The target was a small protein, or possibly one domain of a protein, annotated as a peptidase. Its site was a mostly helical surface rich in alanine and leucine, with charged residues around the edges.

Target sequence: MIKSFGHRALKRLYEQDDGSRLPQDMVPRIAAILAALDSAGSPQDLDRPSLRLHPLKGKRQGKWAVTVRANWRITFSMSDGNAFDVDFEDYH

The binder was an antibody Fv with a heavy chain (HC) and a light chain (LC), starting from: VH: QVQLVQSGAEVKKPGASVKLSCKASGYTRKNYYIHWVRQAPGQSLEWLGWIAMKKDKTQYSQKFQDRVTITRDTSARTSYMELSSLRSGDTAVYFCAREIRIGIPRGIDYWGKGTLVTVSS VL: DIQMTQSPDSLAVSLGERATINCKSSQSLYSPELGIIFLAWYQQKPGQPPKVLIYWADFRFSGVPDRFSASGSGTDFTLTISSLQAADVAVYYCHQNYSSTVTFGQGTKVEIK

Numbering is sequential along each chain, and residues without an HC or LC label belong to the target. All structures and binding outcomes came from computational prediction, not measurement. Each trial was built on, and compared with, the baseline, the best design up to that point.

Trial 1 changed HC arginine 29 to histidine and LC phenylalanine 59 to asparagine. The arginine had formed a salt bridge with Glu15, close to the like-charged Lys11, and the phenylalanine had rested against Arg48. Predicted binding was weaker. The complex could not be placed reliably, so the cause was uncertain, although both mutations removed long or bulky contact side chains.

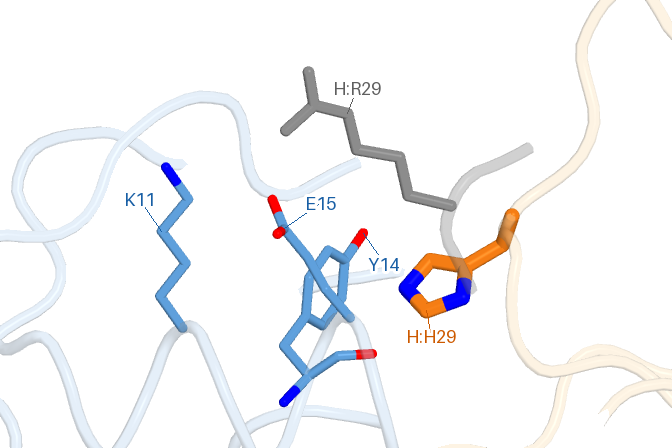
HC arginine 29 to histidine near Lys11, Tyr14 and Glu15, with the old side chain gray, the new one orange and target residues blue. Only one of the repeated predictions is pictured each time, with dashes for its possible hydrogen bonds; only those that persist from model to model count as bonds in the text.

Trial 2 changed HC isoleucine 102 to methionine and LC aspartate 58 to glutamine. The isoleucine had lain against Tyr14, Leu34, Ala35 and Asp38, while the aspartate had made a salt bridge and a backbone hydrogen bond with Arg48. The variant ranked lower, again without a trustworthy pose. Altered packing or the lost charge pair could have been responsible.

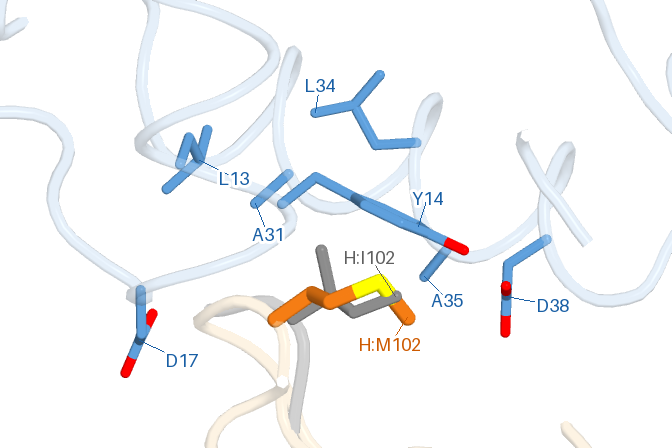
HC isoleucine 102 to methionine, with Tyr14, Leu34, Ala35 and Asp38.

Trial 3 combined HC isoleucine 102 to valine with LC leucine 34 to isoleucine, at a position touching Pro28. This was a poorer predicted binder. The Pro28 contact survived and LC Ile36 reached Ala32, but the shorter valine missed Asp38 and LC Phe61 left Ser39. Valine may have underfilled its site, though the mutations were not separated.

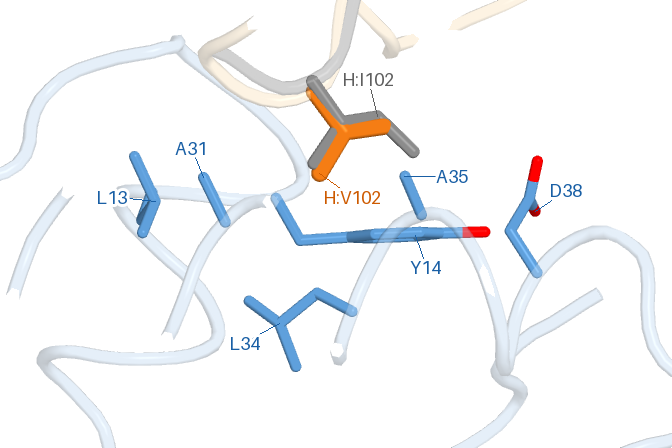
HC isoleucine 102 to valine, with Tyr14, Leu34, Ala35 and Asp38.

Trial 4 changed LC glutamate 33, which had no stable target contact, to tyrosine. Predicted binding was about the same. The ring lay against Pro28 and hydrogen-bonded to the Asp25 backbone, but these peripheral contacts apparently added little, and the mutation was not kept.

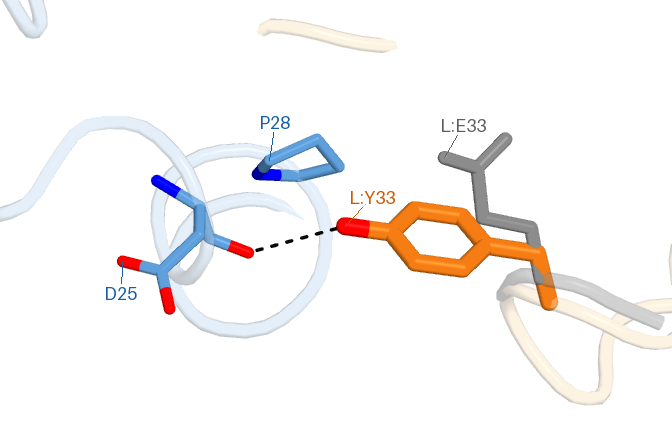
LC glutamate 33 to tyrosine, with Asp25 and Pro28.

Trial 5 changed HC glycine 103 to leucine in CDR-H3, where the glycine had offered only a backbone hydrogen bond to Asp17. The design was expected to be a stronger binder and became the baseline. Leucine kept that bond and packed against Leu13, Asp17 and Ala31, probably covering nonpolar surface that glycine had left open. HC Ile102 also reached Leu13, HC Lys54 bonded to the Gln16 backbone, and HC Arg29 moved from Glu15 to Tyr14.

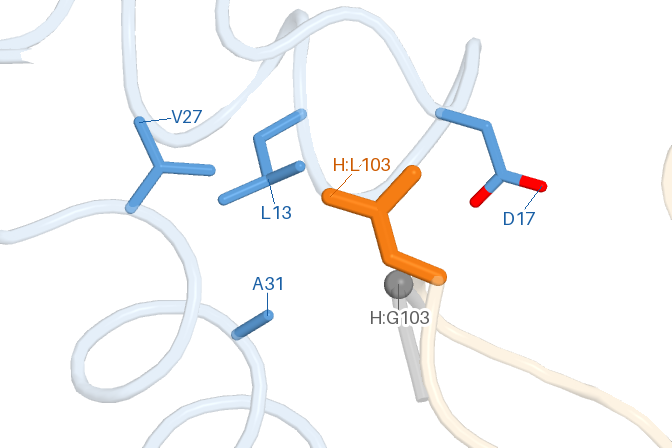
HC glycine 103 to leucine, with Leu13, Asp17, Val27 and Ala31.

Trial 6 changed HC arginine 106 to lysine and LC glycine 35 to aspartate. The arginine had bonded to the Ala35 backbone and paired with Asp38; the glycine had no steady contact. Predicted binding was much stronger, and both mutations were carried forward. Lysine gave up the salt bridge but kept the backbone bond, packed on Ala35 and replaced LC Tyr55 as a hydrogen-bond partner of Ser39. The aspartate bonded to Ser50. The slimmer lysine may have fitted the helix better, but either mutation could have contributed.

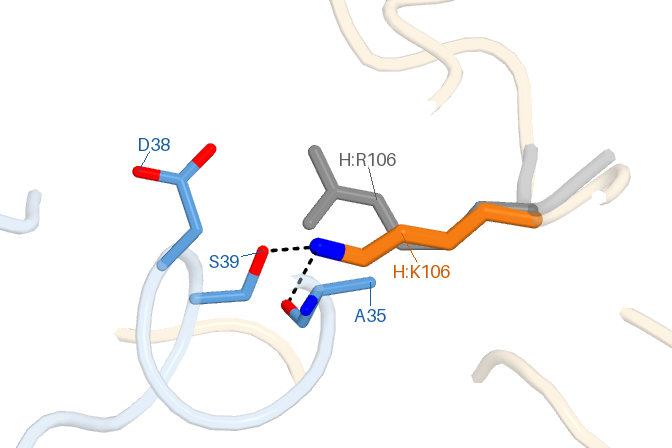
HC arginine 106 to lysine, with Ala35, Asp38 and Ser39.

Trial 7 paired HC proline 105 to valine with LC glutamate 33 to tyrosine, neither original residue having a steady target contact. The pair ranked far lower. Valine made no lasting contact, and the tyrosine met Pro28 while LC Leu34 lost it. HC contacts with Tyr14 and Gln16 also lapsed. Since the tyrosine alone had been neutral earlier, suspicion fell on the loss of proline, whose ring may have held CDR-H3 in shape.

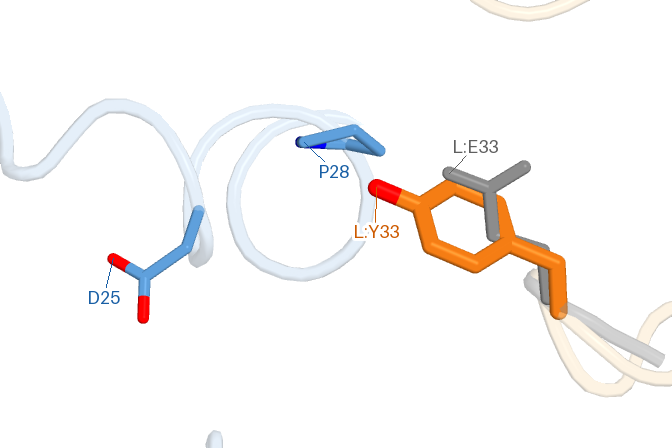
LC glutamate 33 to tyrosine, with Asp25 and Pro28.

Trial 8 changed HC leucine 103 to tyrosine and LC phenylalanine 61 to leucine. These had covered Leu13, Asp17 and Ala31, and Ser39, respectively. The variant came out behind in the prediction. Tyrosine extended to Val27 and Pro28 but stopped packing on Asp17, and the new leucine only grazed Ser39. Other packing on Ala32 and Ala35 was lost, suggesting that the larger ring, the smaller LC residue, or both unsettled the fit.

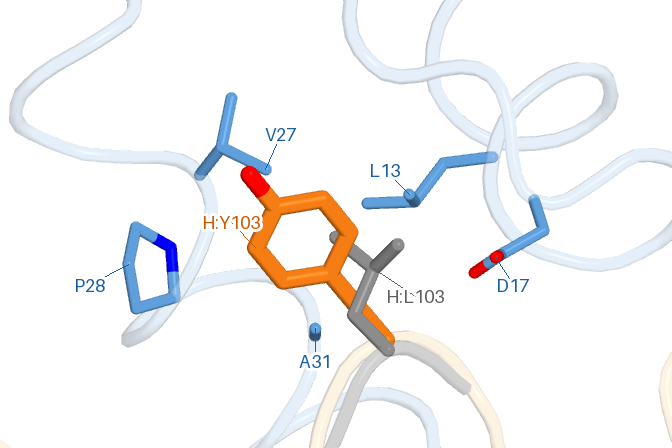
HC leucine 103 to tyrosine, with Leu13, Asp17, Val27, Pro28 and Ala31.

Trial 9 changed HC proline 105 to valine, LC glutamate 33 to tyrosine and LC phenylalanine 59 to tryptophan. Only the phenylalanine had been steadily engaged, with Ala36 and Arg48. The result was a much poorer predicted binder. Tryptophan kept both contacts and tyrosine touched Pro28, while HC Ile102 lost Ala31. As in trial 7, the missing proline was a plausible cause.

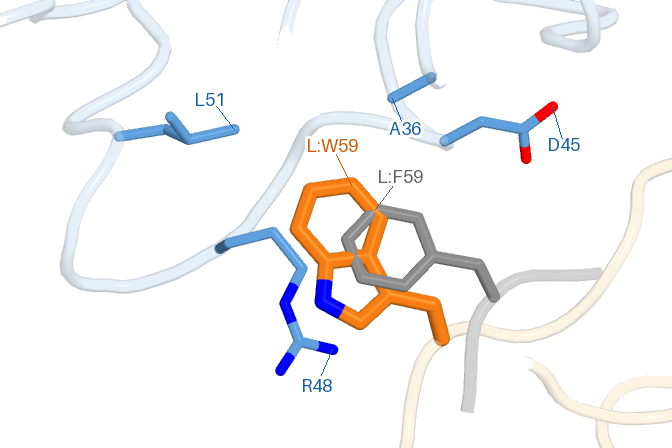
LC phenylalanine 59 to tryptophan, with Ala36, Asp45, Arg48 and Leu51.

Trial 10 changed HC lysine 106, which had bonded to Ala35 and Ser39, to tyrosine, and LC phenylalanine 61, the neighbor of Ser39, to leucine. Predicted binding was much weaker. Tyrosine still packed on Ala35 but made neither hydrogen bond, and leucine hardly reached Ser39. Although LC Tyr55 regained its bond to Ser39, a rigid ring was probably a poor substitute for the flexible amine; the leucine may have added to the loss.

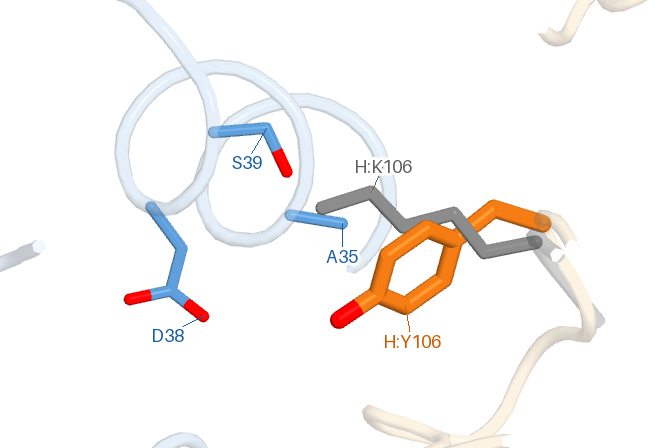
HC lysine 106 to tyrosine, with Ala35, Asp38 and Ser39.

Trial 11 changed LC aspartate 35, bonded to Ser50, to asparagine, and LC serine 62, bonded backbone to backbone with Ser39, to leucine. The design ranked about level, and the baseline stood. Leucine preserved the backbone bond, which needs no particular side chain. Asparagine scarcely touched Ser50, hinting that the aspartate's bond was dispensable.

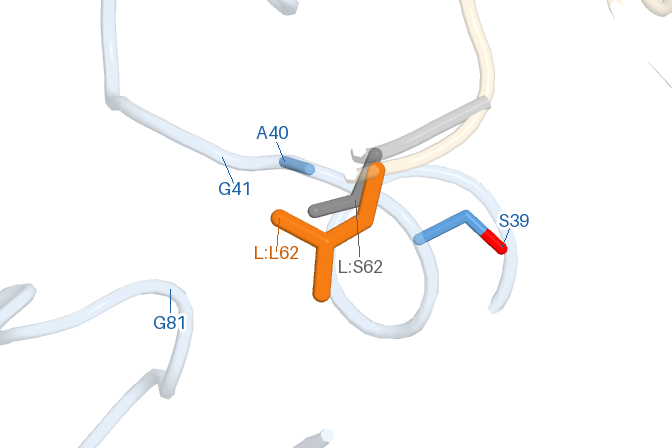
LC serine 62 to leucine, with Ser39, Ala40 and Gly41.

Trial 12 changed HC leucine 103 to methionine, HC lysine 106 to threonine and LC phenylalanine 59 to tryptophan. The originals had contacted Leu13, Asp17 and Ala31; Ala35 and Ser39; and Ala36 and Arg48, respectively. The variant was expected to be a weaker binder. Methionine traded packing on Asp17 for Val27, tryptophan kept the same partners, and HC Arg29 lost Tyr14 and Asp38. Threonine lost both of lysine's hydrogen bonds, probably being too short, and may have accounted for part of the decline.

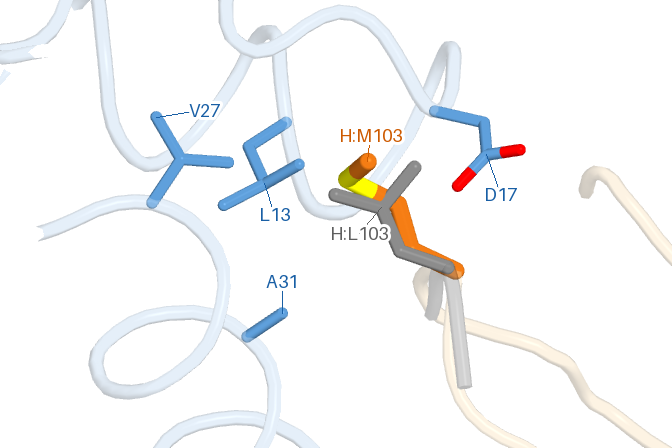
HC leucine 103 to methionine, with Leu13, Asp17, Val27 and Ala31.

Trial 13 changed HC glycine 107 to isoleucine, LC phenylalanine 59 to tryptophan and LC valine 102 to proline. Only the phenylalanine had held steady contacts, again with Ala36 and Arg48. The design came out ahead in the prediction, and all three mutations entered the baseline. The pose shifted: isoleucine packed on Ala35, tryptophan now also reached Leu51, and HC Tyr27 engaged Met1 and Asp38 as HC Arg29 released Asp38. The proline stayed off the target. Broader nonpolar coverage may explain the gain, but no mutation could be credited alone.

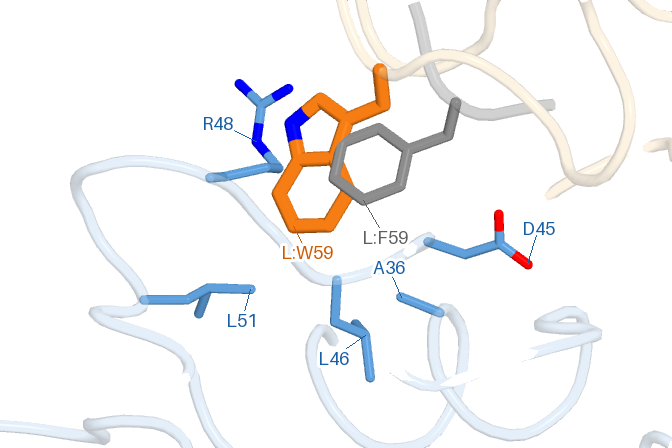
LC phenylalanine 59 to tryptophan, with Ala36, Asp45, Arg48 and Leu51.

Trial 14 changed HC isoleucine 100 to leucine, LC glutamate 33 to tyrosine and LC leucine 39 to valine. The isoleucine had packed on Ala35, Asp38 and Ser39, the glutamate had brushed Pro28, and LC Leu39 had no steady contact. The variant ranked much lower. The new leucine lost Ser39, tyrosine packed on Pro28, and LC Trp56 lost Ala36. Leucine's different branching may have fitted poorly, or the valine may have disturbed the LC indirectly.

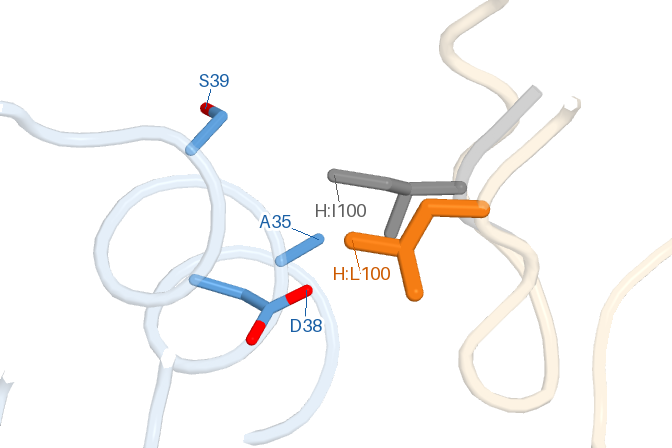
HC isoleucine 100 to leucine, with Ala35, Asp38 and Ser39.

Trial 15 paired HC isoleucine 100 to leucine with LC asparagine 97 to threonine, at a position without steady target contact. Predicted binding was far weaker. Leucine retained only a glancing contact with Asp38, and HC Tyr27 lost Met1 and Asp38, despite some new CDR-H3 contacts along the helix. Two large losses sharing this leucine suggested that isoleucine's shape mattered, although the mutation was never tested alone.

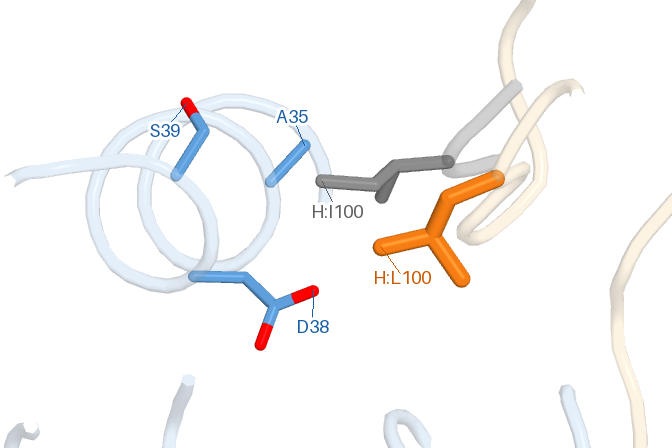
HC isoleucine 100 to leucine, with Ala35, Asp38 and Ser39.

Trial 16 changed HC alanine 52, which had no steady target contact, to glycine, and LC glutamate 33, at the fringe of Pro28, to tyrosine. Predicted binding was essentially unchanged, and neither was kept. Tyrosine packed on Pro28 and HC Leu103 touched Ala31, apparently to little effect.

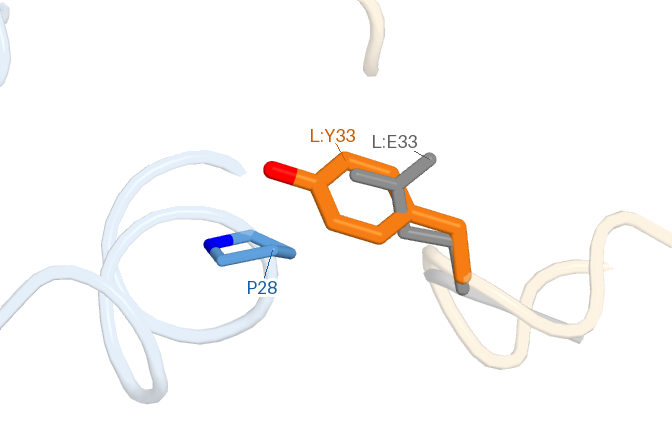
LC glutamate 33 to tyrosine, with Pro28.

Trial 17 changed only LC glutamate 33 to tyrosine, replacing the same faint Pro28 contact. It ranked about the same and was not adopted. The ring again lay on Pro28, supporting the inference that extra packing at this edge was worth little.

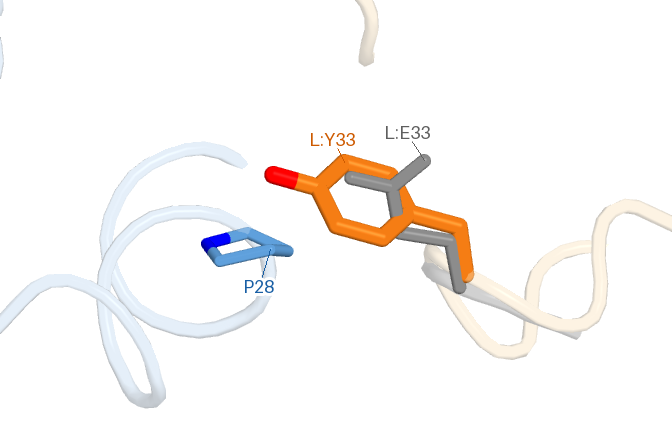
LC glutamate 33 to tyrosine, with Pro28.

The best design was that of trial 13, a far better predicted binder than the start, with a confidently modelled interface. It carried HC Leu103, Lys106 and Ile107, and LC Asp35, Trp59 and Pro102.

Final sequence: VH: QVQLVQSGAEVKKPGASVKLSCKASGYTRKNYYIHWVRQAPGQSLEWLGWIAMKKDKTQYSQKFQDRVTITRDTSARTSYMELSSLRSGDTAVYFCAREIRILIPKIIDYWGKGTLVTVSS VL: DIQMTQSPDSLAVSLGERATINCKSSQSLYSPELDIIFLAWYQQKPGQPPKVLIYWADWRFSGVPDRFSASGSGTDFTLTISSLQAADVAVYYCHQNYSSTPTFGQGTKVEIK

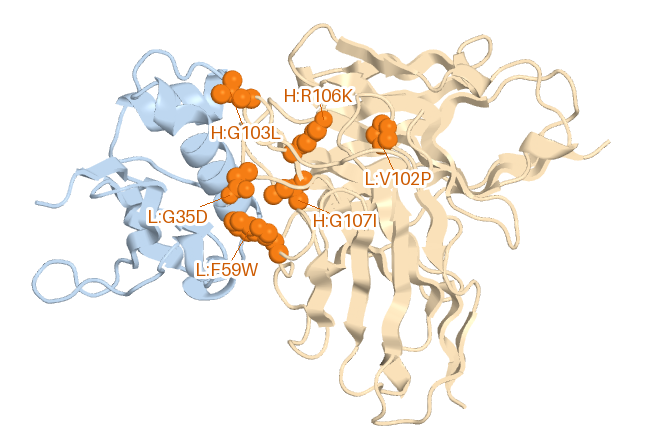
The final complex, with the target pale blue, the binder pale orange and side chains differing from the start as orange spheres.

Overall, the predictions favored close aliphatic packing by CDR-H3 on the target's helices: isoleucine at HC 100 against Ala35, Asp38 and Ser39; isoleucine at HC 102 against Leu13, Tyr14, Ala31, Leu34 and Ala35; and leucine at HC 103 against Leu13, with its backbone bonded to Asp17. The leucine was the only gain traced to a single mutation. The preferred design also placed HC Pro105 on Ala31 and Ala32, HC Ile107 on Ala35, and LC Trp56 and Trp59 over the stretch from Ala32 to Ala36 and toward Leu51. Around this core, LC Asp58 paired with Arg48, HC Lys55 with Asp17, and HC Tyr27 bonded to Asp38. Lysine was the best residue tried at HC 106, although it had no steady contact in the final pose.

The predictions disfavored designs that replaced HC Ile100, Ile102 or Pro105, even with similar residues, put tyrosine or methionine at HC 103, put tyrosine or threonine at HC 106, neutralized LC Asp58, or shrank the aromatic side chains at LC 59 and 61, though all of these were tested alongside other mutations. Added contact at the rim near Pro28 brought no predicted benefit.